# Designing a minibinder for nitrogen regulatory protein P-II

The target is nitrogen regulatory protein P-II from Gammaproteobacteria.

Target sequence: MKLITALLHHVRVTAVIDALNDAGYRNLNLQDVKGTLKPLGDFELTYSSEARLVISEVQLSLPCEDSDVESITRIIREAGRIGNDVCGWVYVSAIEQALPIGGS

Starting binder sequence: SELERQIAATKAAMVPLEITNFRLDNLLAREGPKMSPGVRDAKANVMDDAFDRVEGHNATLFILKGALRRERAAQ

The predicted pose of the binder on its target:
Amino acid sequence: MKLITALLHHVRVTAVIDALNDAGYRNLNLQDVKGTLKPLGDFELTYSSEARLVISEVQLSLPCEDSDVESITRIIREAGRIGNDVCGWVYVSAIEQALPIGGS
Amino acid sequence: SELERQIAATKAAMVPLEITNFRLDNLLAREGPKMSPGVRDAKANVMDDAFDRVEGHNATLFILKGALRRERAAQ
């Protein structure tokens, strides 16, 4: 079992959610996060006005079967595009144990 | 079909707005401290307007996709 974690620019979040729902992947979690798209050494760092060093991103996550990883990552990468520049990342990690809260 | 053309046109109209929003967001994060307040505010307004228009197109796509599903179910 795998956890898919995507860091998306907020402008494409609706498109990614819609594409995943259309493919039947509806168990999604969303979190607003702050991120940098370049190594911090590419521009001057200051502790003043921290919003000037980061952008607002959305972290989308969902668990999936190993056989769904390729489909889910393809959907996210296609729907999450903004032009030709890198605008986010998709991470695939192993879930060692997944336990429901309730439902039994 | 006409609904498929409208969906494609709506998606195409979103692309430059999304690029504008994304690039200004990055520019303001990177270069904002070096800008005058007036320049910074003007760029933020363009960025926010682009996002508002993208959200309008997403609402349009929701309506068009619903209509397309109904059209296909009737065939």
């Amino acid at each position: 079992m795998k956890l898919i974690t995507a860091l998306l620019h907020h402008v494409r979040v609706t498109a990614v959610i819609d594409a995943l729902n259309d493919a039947g992947y509806r168990n999604l979690n969303l979190q607003d996060v702050k991120g940098t798209l370049k190594p911090l050494g590419d521009f001057e760092l200051t502790y003043s006005s921290e919003a000037r060093l980061v952008i607002s991103e959305v972290q989308l996550s969902l668990p999936c079967e190993d056989s769904d990883v390729e489909s889910i990552t393809r959907i996210i990468r296609e729907a999450g595009r903004i032009g030709n520049d890198v605008c986010g990342w998709v991470y695939v990690s192993a879930i060692e144990q997944a336990l429901p809260i309730g439902g039994s | 079909s006409e609904l498929e053309r409208q969906i494609a046109a709506t998606k195409a109209a979103m692309v430059p707005l999304e690029i504008t929003n994304f690039r200004l967001d990055n520019l303001l994060a990177r270069e904002g401290p070096k800008m005058s307040p007036g320049v910074r505010d003007a760029k933020a307004n363009v960025m926010d307007d682009a996002f508002d228009r993208v959200e309008g197109h997403n609402a349009t796509l929701f309506i068009l996709k619903g209509a397309l599903r109904r059209e296909r179910a009737a065939q």

All structures and binding effects described here are computed predictions, and none is an experimental finding.

## The surface around target V11 and L37

Is a colleague right to expect that M14F/N21S binds more poorly than the starting design? Yes, it is predicted to bind far more poorly. Binder M14 only grazes target R12, while binder N21, also on helix 1, rests against target V11. After the replacements, no reliable bound arrangement emerges. The short serine may lose the V11 contact, or the phenylalanine may crowd R12, but the two effects cannot be separated. The starting sequence remains the working design.

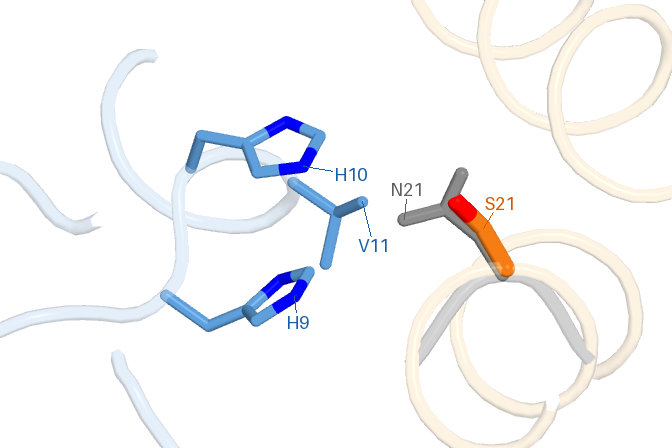
Binder replacement N21S beside target H9, H10 and V11, with the old side chain gray, the new one orange and target residues blue. Throughout, dashed lines are the polar contacts of just the one model drawn; some don't hold up in repeat predictions, and the text doesn't count them.

Is F22E/V54Y predicted to be the better binder? No, it is predicted to be far worse, and it is dropped. Binder F22 nestles among target H9, L37, I82 and C87, and binder V54, on helix 2, touches target V11. The new design has no dependable placement on the target. Burying a charge among mostly nonpolar neighbors is probably costly, although a bulky tyrosine beside V11 could also contribute.

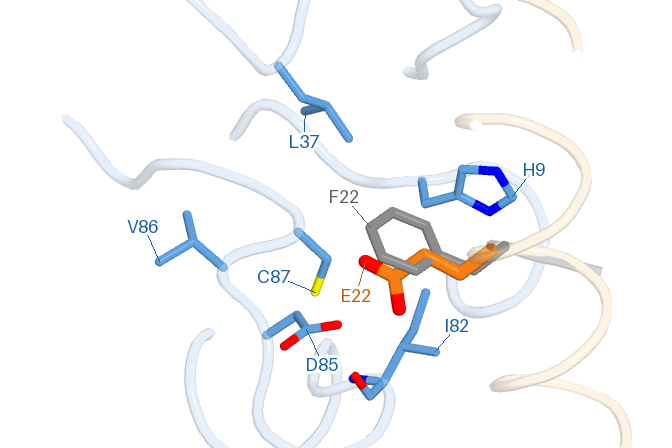
F22E superimposed on the earlier design's pose, among target H9, L37, I82 and C87.

Would N26L/R30Y be likely to compromise the binder's hold? Probably not: the predicted hold stays about the same. On helix 1, binder position 26 trades its contact with target L37 for one with target I55. Binder R30 only brushes target K38 and R52, whereas Y30 lies against target K38 and E44 and hydrogen bonds to the backbone of target T36. The added contacts bring no evident advantage, and the working design is unchanged.

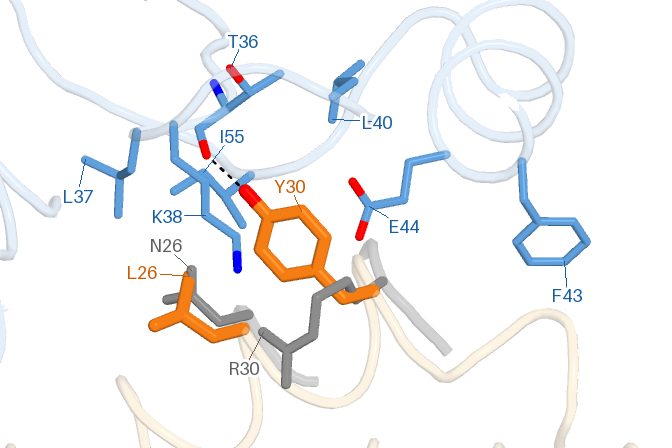
N26L and R30Y with target T36, L37, K38, E44 and I55.

Does N21L weaken binding, as a colleague suspects? Yes, predicted binding falls sharply. Binder N21 sits against target V11, but leucine scarcely reaches it, and binder F51 on helix 2 loses its own V11 contact. A more hydrophobic side chain therefore need not suit a hydrophobic neighbor. The shape or polarity of asparagine may help seat both helices here, and N21 stays.

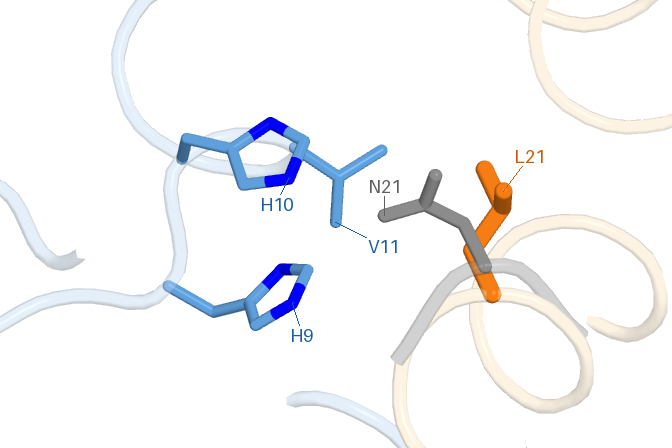
N21L next to target H9, H10 and V11.

Is I19F/V54Q expected to improve on the working design? No, it is predicted to bind much less well and is set aside. Binder I19 on helix 1 fits against target G83, while F19 makes only a glancing contact with target I82. Binder Q54 preserves the contact with target V11 and adds a hydrogen bond to its backbone. The ring may fit the loop poorly, or burying glutamine may cost more than its bond returns.

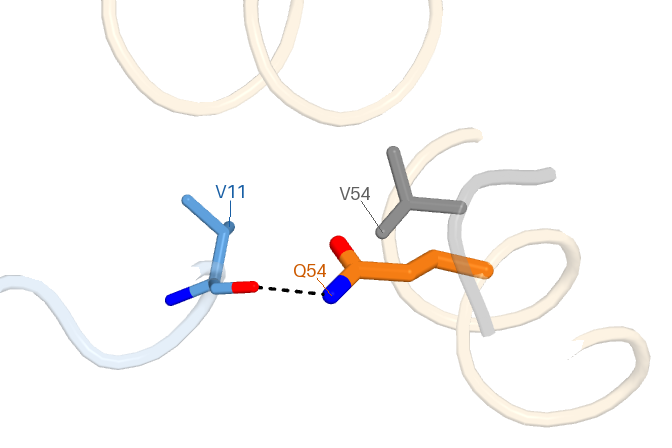
Binder V54Q beside target V11.

## Contacts near target I55, D18 and R12

Would N26H/F62H loosen the binder's grip? That is unlikely, as the modelled grip tightens. Binder H26 lies against target I55, where N26 met target L37. On helix 2, binder F62 has no steady partner, but H62 hydrogen bonds to target D18, which a phenyl ring cannot do.

Binder D25 also gains packing with target H9, a salt bridge to target R52 and a hydrogen bond to the backbone of target S56, while binder I19 leaves target G83. The new polar contacts plausibly account for the gain, though neither histidine can be credited alone. Both enter the working design.

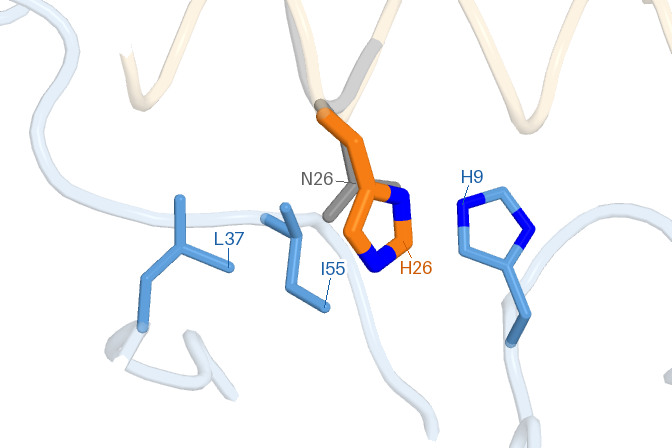
N26H with target H9, L37 and I55.

A colleague thinks E18F/E55H binds more poorly than this new working design; do the predictions agree? They do, by a wide margin, and the pair is discarded. Binder E18 on helix 1 touches target V11 and R12 and forms a salt bridge with the arginine. Binder E55 on helix 2 hydrogen bonds to target T14. With both acids replaced, the binder cannot be placed with confidence, and either loss could be responsible.

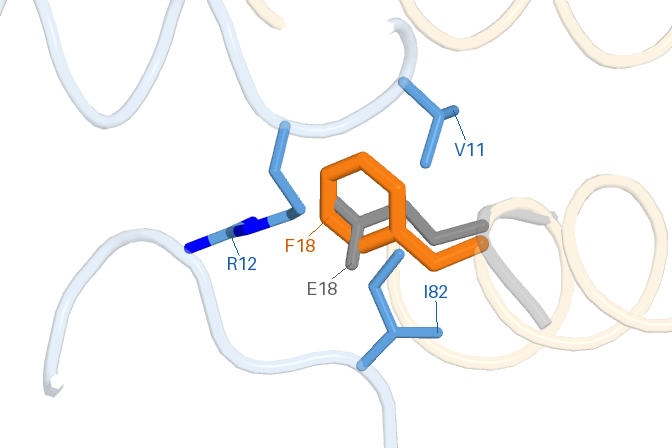
E18F overlaid on the earlier design's pose, near target V11, R12 and I82.

## The rings beside target H9 and H10

Does F51Y make a better predicted binder? No, it makes a worse one, so F51 stays. Either ring at this helix 2 position contacts target H10 and V11, and the differences appear elsewhere. Binder N21 loses a hydrogen bond to target H10, and binder D25 loses its packing with target H9 and its bond to the target S56 backbone, although binder I19 regains target G83. Making room for the hydroxyl may disturb neighboring helix 1.

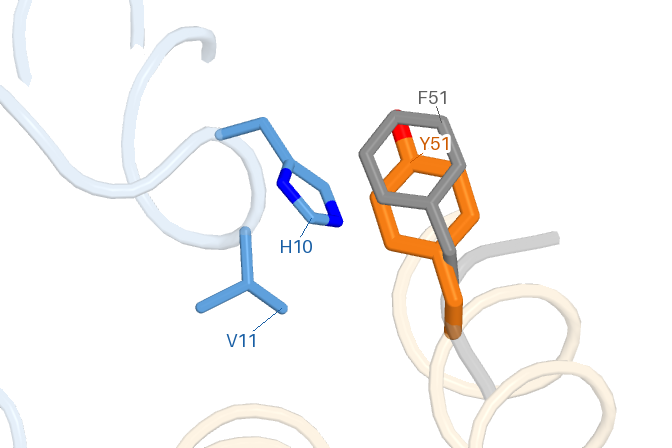
F51Y against target H10 and V11.

Is R40N/F51H likely to undermine the hold on the target? Yes, the computed hold is far weaker. On helix 2, binder R40 touches target E50 and hydrogen bonds to its backbone, whereas N40 finds no lasting partner. Binder H51 merely skims target H10, where F51 covered both H10 and V11. The binder shifts, and its D25 loses contacts with target H9, R52 and I55. A smaller, more polar ring probably covers this patch less well, but losing the arginine may matter too. Neither replacement is kept.

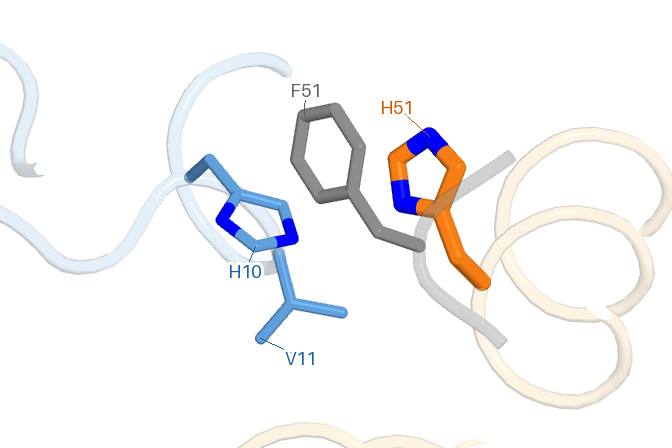
F51H beside target H10 and V11.

Should we share a colleague's view that F22Y binds more poorly? No, it is predicted to bind more strongly. Binder Y22 contacts target H9, I82 and C87, just as F22 does in the working design, so the contacts do not explain the gain. Tyrosine preserves the aromatic ring, and its hydroxyl might suit a partly polar edge of the site. F22Y joins the two histidines in the working design.

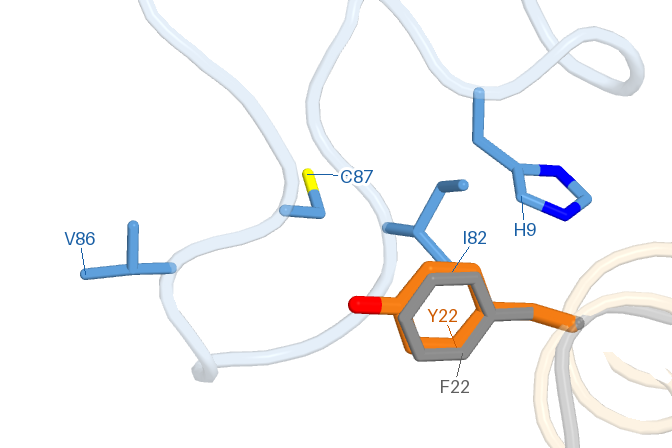
F22Y among target H9, I82, V86 and C87.

## The flanks of the central patch

Is E18S/L28I predicted to bind better? No, far worse, and the working design stands. The replacements remove binder E18, with its salt bridge to target R12, and alter binder L28, which leans on target R52 from farther along helix 1. No convincing complex results. Serine has neither the reach nor the charge of glutamate, and isoleucine branches close to the backbone and favors helices less than leucine does, so both are plausible causes.

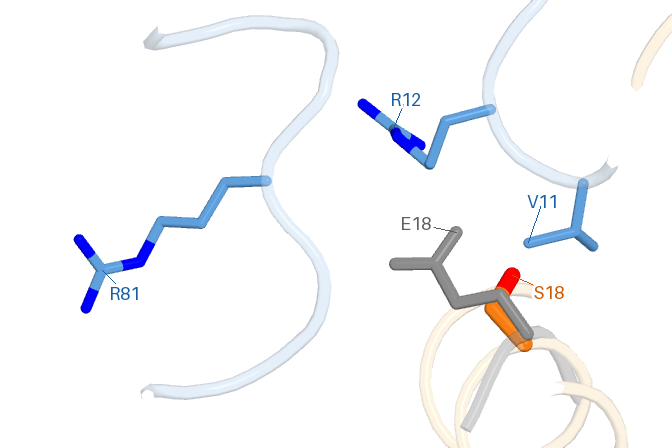
E18S placed on the earlier design's pose, with target V11, R12 and R81.

Would E18Y alone compromise the hold? Yes, severely, according to the prediction, and it is not adopted. Binder E18 supplies both packing against target V11 and R12 and a negative charge beside the arginine. With tyrosine there, the binder has no well-defined position on the target. Since tyrosine offers ample packing surface, the missing charge is a reasonable suspect.

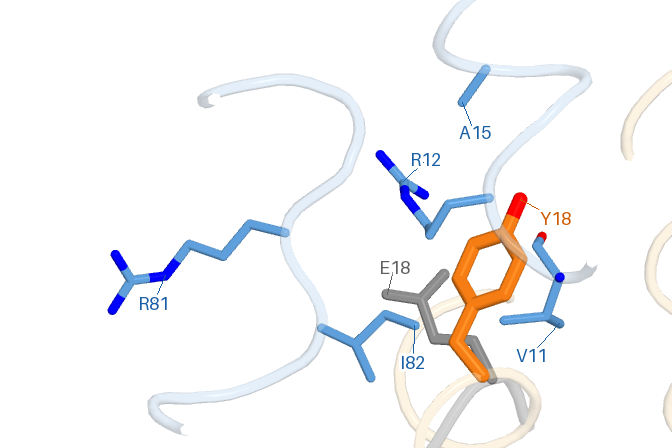
E18Y superimposed on the earlier design's pose, near target V11, R12, A15 and I82.

Is A29F/F51W the poorer binder, as a colleague believes? Yes, it is predicted to be much poorer and is left behind. Binder A29 on helix 1 touches target L37, L53 and V54, and F29 exchanges L37 for target I55. Binder W51 still meets target H10 and V11. Binder D25, H26 and V54, however, lose their packing with target H9, L37 and V11, respectively. A new salt bridge from binder K65 to target D18 does not compensate. One or both larger side chains may prop the surfaces apart.

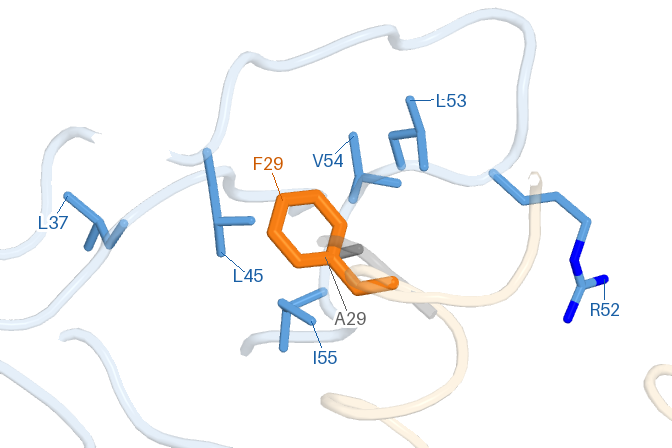
A29F with target L37, L53, V54 and I55.

Is H26N/H62F, which restores two starting residues, the better predicted binder? No, it is worse. In the working design, binder H26 rests on target L37 and I55, and N26 hardly reaches either. Binder F62 gives up the hydrogen bond that H62 makes to target D18. The histidine pair thus appears useful with binder Y22 present too, and it stays, though the share of each residue remains unknown.

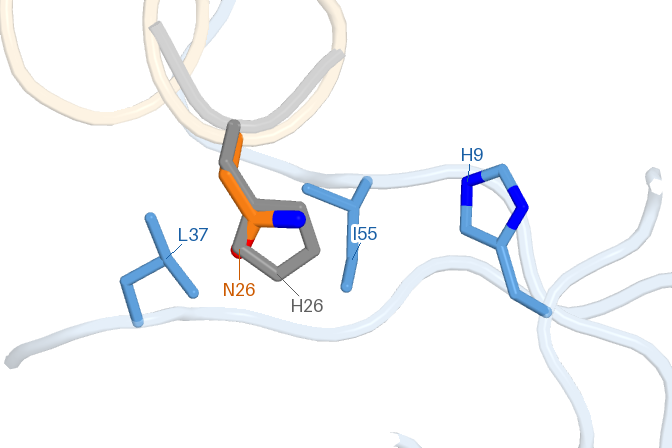
H26N near target H9, L37 and I55.

## From target R12 to the surrounding loops

Would V15E/E18Y weaken the binder's hold? Probably not: the predicted hold is stronger. Binder V15 on helix 1 has no steady target contact, while E15 just reaches target R12. Binder Y18 lies against target V11 and R12 without the former salt bridge. Binder I19 regains target G83 and binder R30 forms a salt bridge with target E44. Meanwhile, binder D25 loses its bond to the target S56 backbone, and binder A29 leaves target L37 and V54.

E18Y alone fares far worse on the same working design, so V15E makes the difference. An acid one helical turn away may restore negative charge near target R12, although the light contact leaves this uncertain. Both replacements are carried forward.

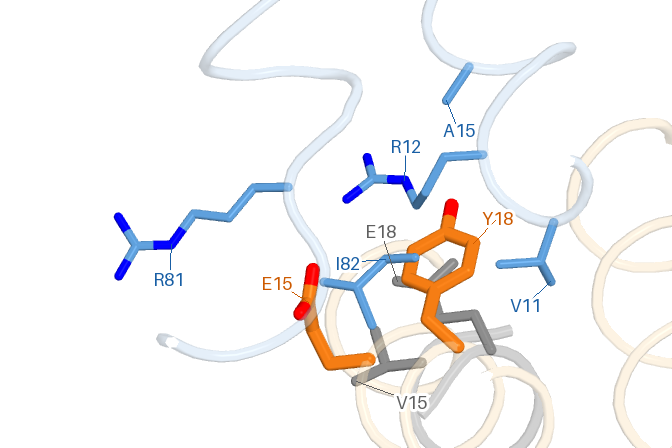
V15E and E18Y with target V11, R12, A15, R81 and I82.

Is a colleague justified in expecting weaker binding from K34W? No, predicted binding is comparable. Binder K34, toward the end of helix 1, already touches target F43, and W34 keeps that contact while adding target Y47. Extra aromatic surface seems to offer little at this outlying position, and the working design retains lysine.

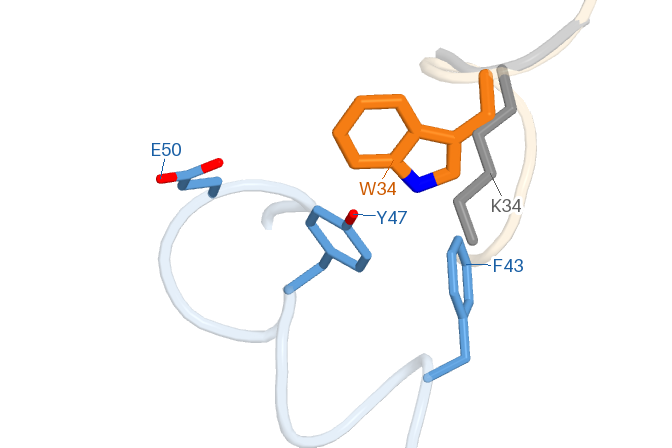
K34W beside target F43, Y47 and E50.

Is Y18V predicted to outdo the working design? No, the two come out about level, and Y18 stays. Binder V18 keeps the contacts with target V11 and R12 and adds target I82. Binder E15 now forms a salt bridge with R12, and binder D25 gains polar contacts with target R52 and S56. In exchange, binder I19 and H26 lose their packing with target G83 and L37, and binder H62 loses its hydrogen bond to target D18. With E15 present, binder position 18 apparently needs no aromatic ring.

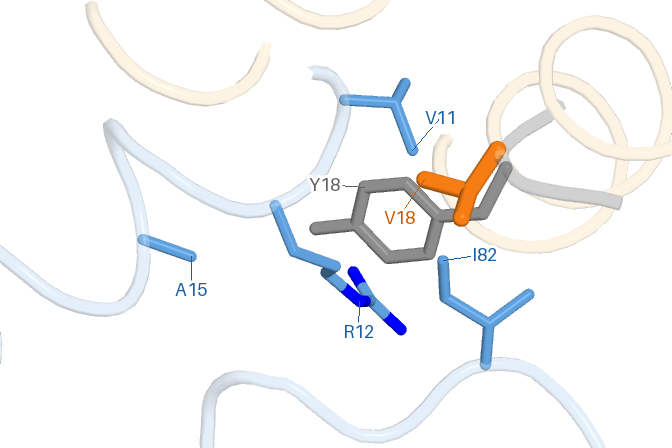
Y18V near target V11, R12, A15 and I82.

Would Y22R/K65R put the hold at risk? Yes, the predicted loss is large, and neither replacement is kept. Binder Y22 sits among target H9, I82 and C87, while binder K65 on helix 2 forms a salt bridge with target D22. The new design yields no trustworthy bound structure. K65R preserves the positive charge, so a charge at binder position 22 is the likelier cause. That reading agrees with F22E/V54Y, but neither design isolates it.

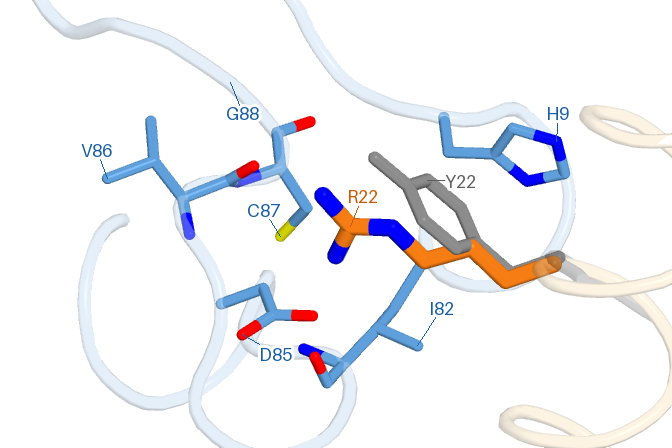
Y22R overlaid on the earlier design's pose, among target H9, I82, D85 and C87.

## The interface as a whole

The best design carries V15E/E18Y/F22Y/N26H/F62H. It is predicted to bind far better than the starting design, with a confidently modelled interface.

Final binder sequence: SELERQIAATKAAMEPLYITNYRLDHLLAREGPKMSPGVRDAKANVMDDAFDRVEGHNATLHILKGALRRERAAQ

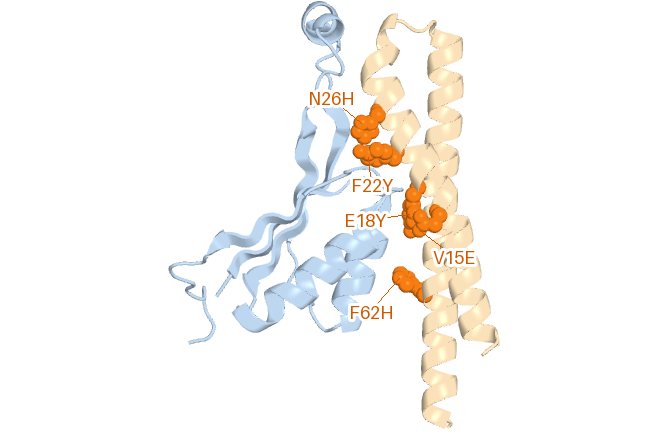
The final complex, with the target pale blue, the binder pale orange and side chains that differ from the start as orange spheres.

The predictions favor a binder with two well-fitted aromatic contacts. At binder position 22, against target H9, I82 and C87, tyrosine is preferred to phenylalanine. At binder position 51, against target H10 and V11, the preference is reversed. Binder N21 and V54 complete the packing around target V11, while binder I19 meets target G83 and binder D25 hydrogen bonds to target H9.

Around this center, the predictions favor an acid near target R12, at binder position 18 or 15. With glutamate at 15, either tyrosine or valine serves at 18. They also favor histidines at binder positions 26 and 62 as a pair, one against target L37 and I55 and the other hydrogen bonded to target D18.

The predictions argue against leucine at binder position 21 and against removing the acid at 18 without supplying one nearby. Less certainly, since these replacements come in pairs, they disfavor a charge at 22 and histidine or tryptophan at 51. Larger rings at binder positions 30 and 34 add contacts, but the designs carrying them show no predicted gain in binding.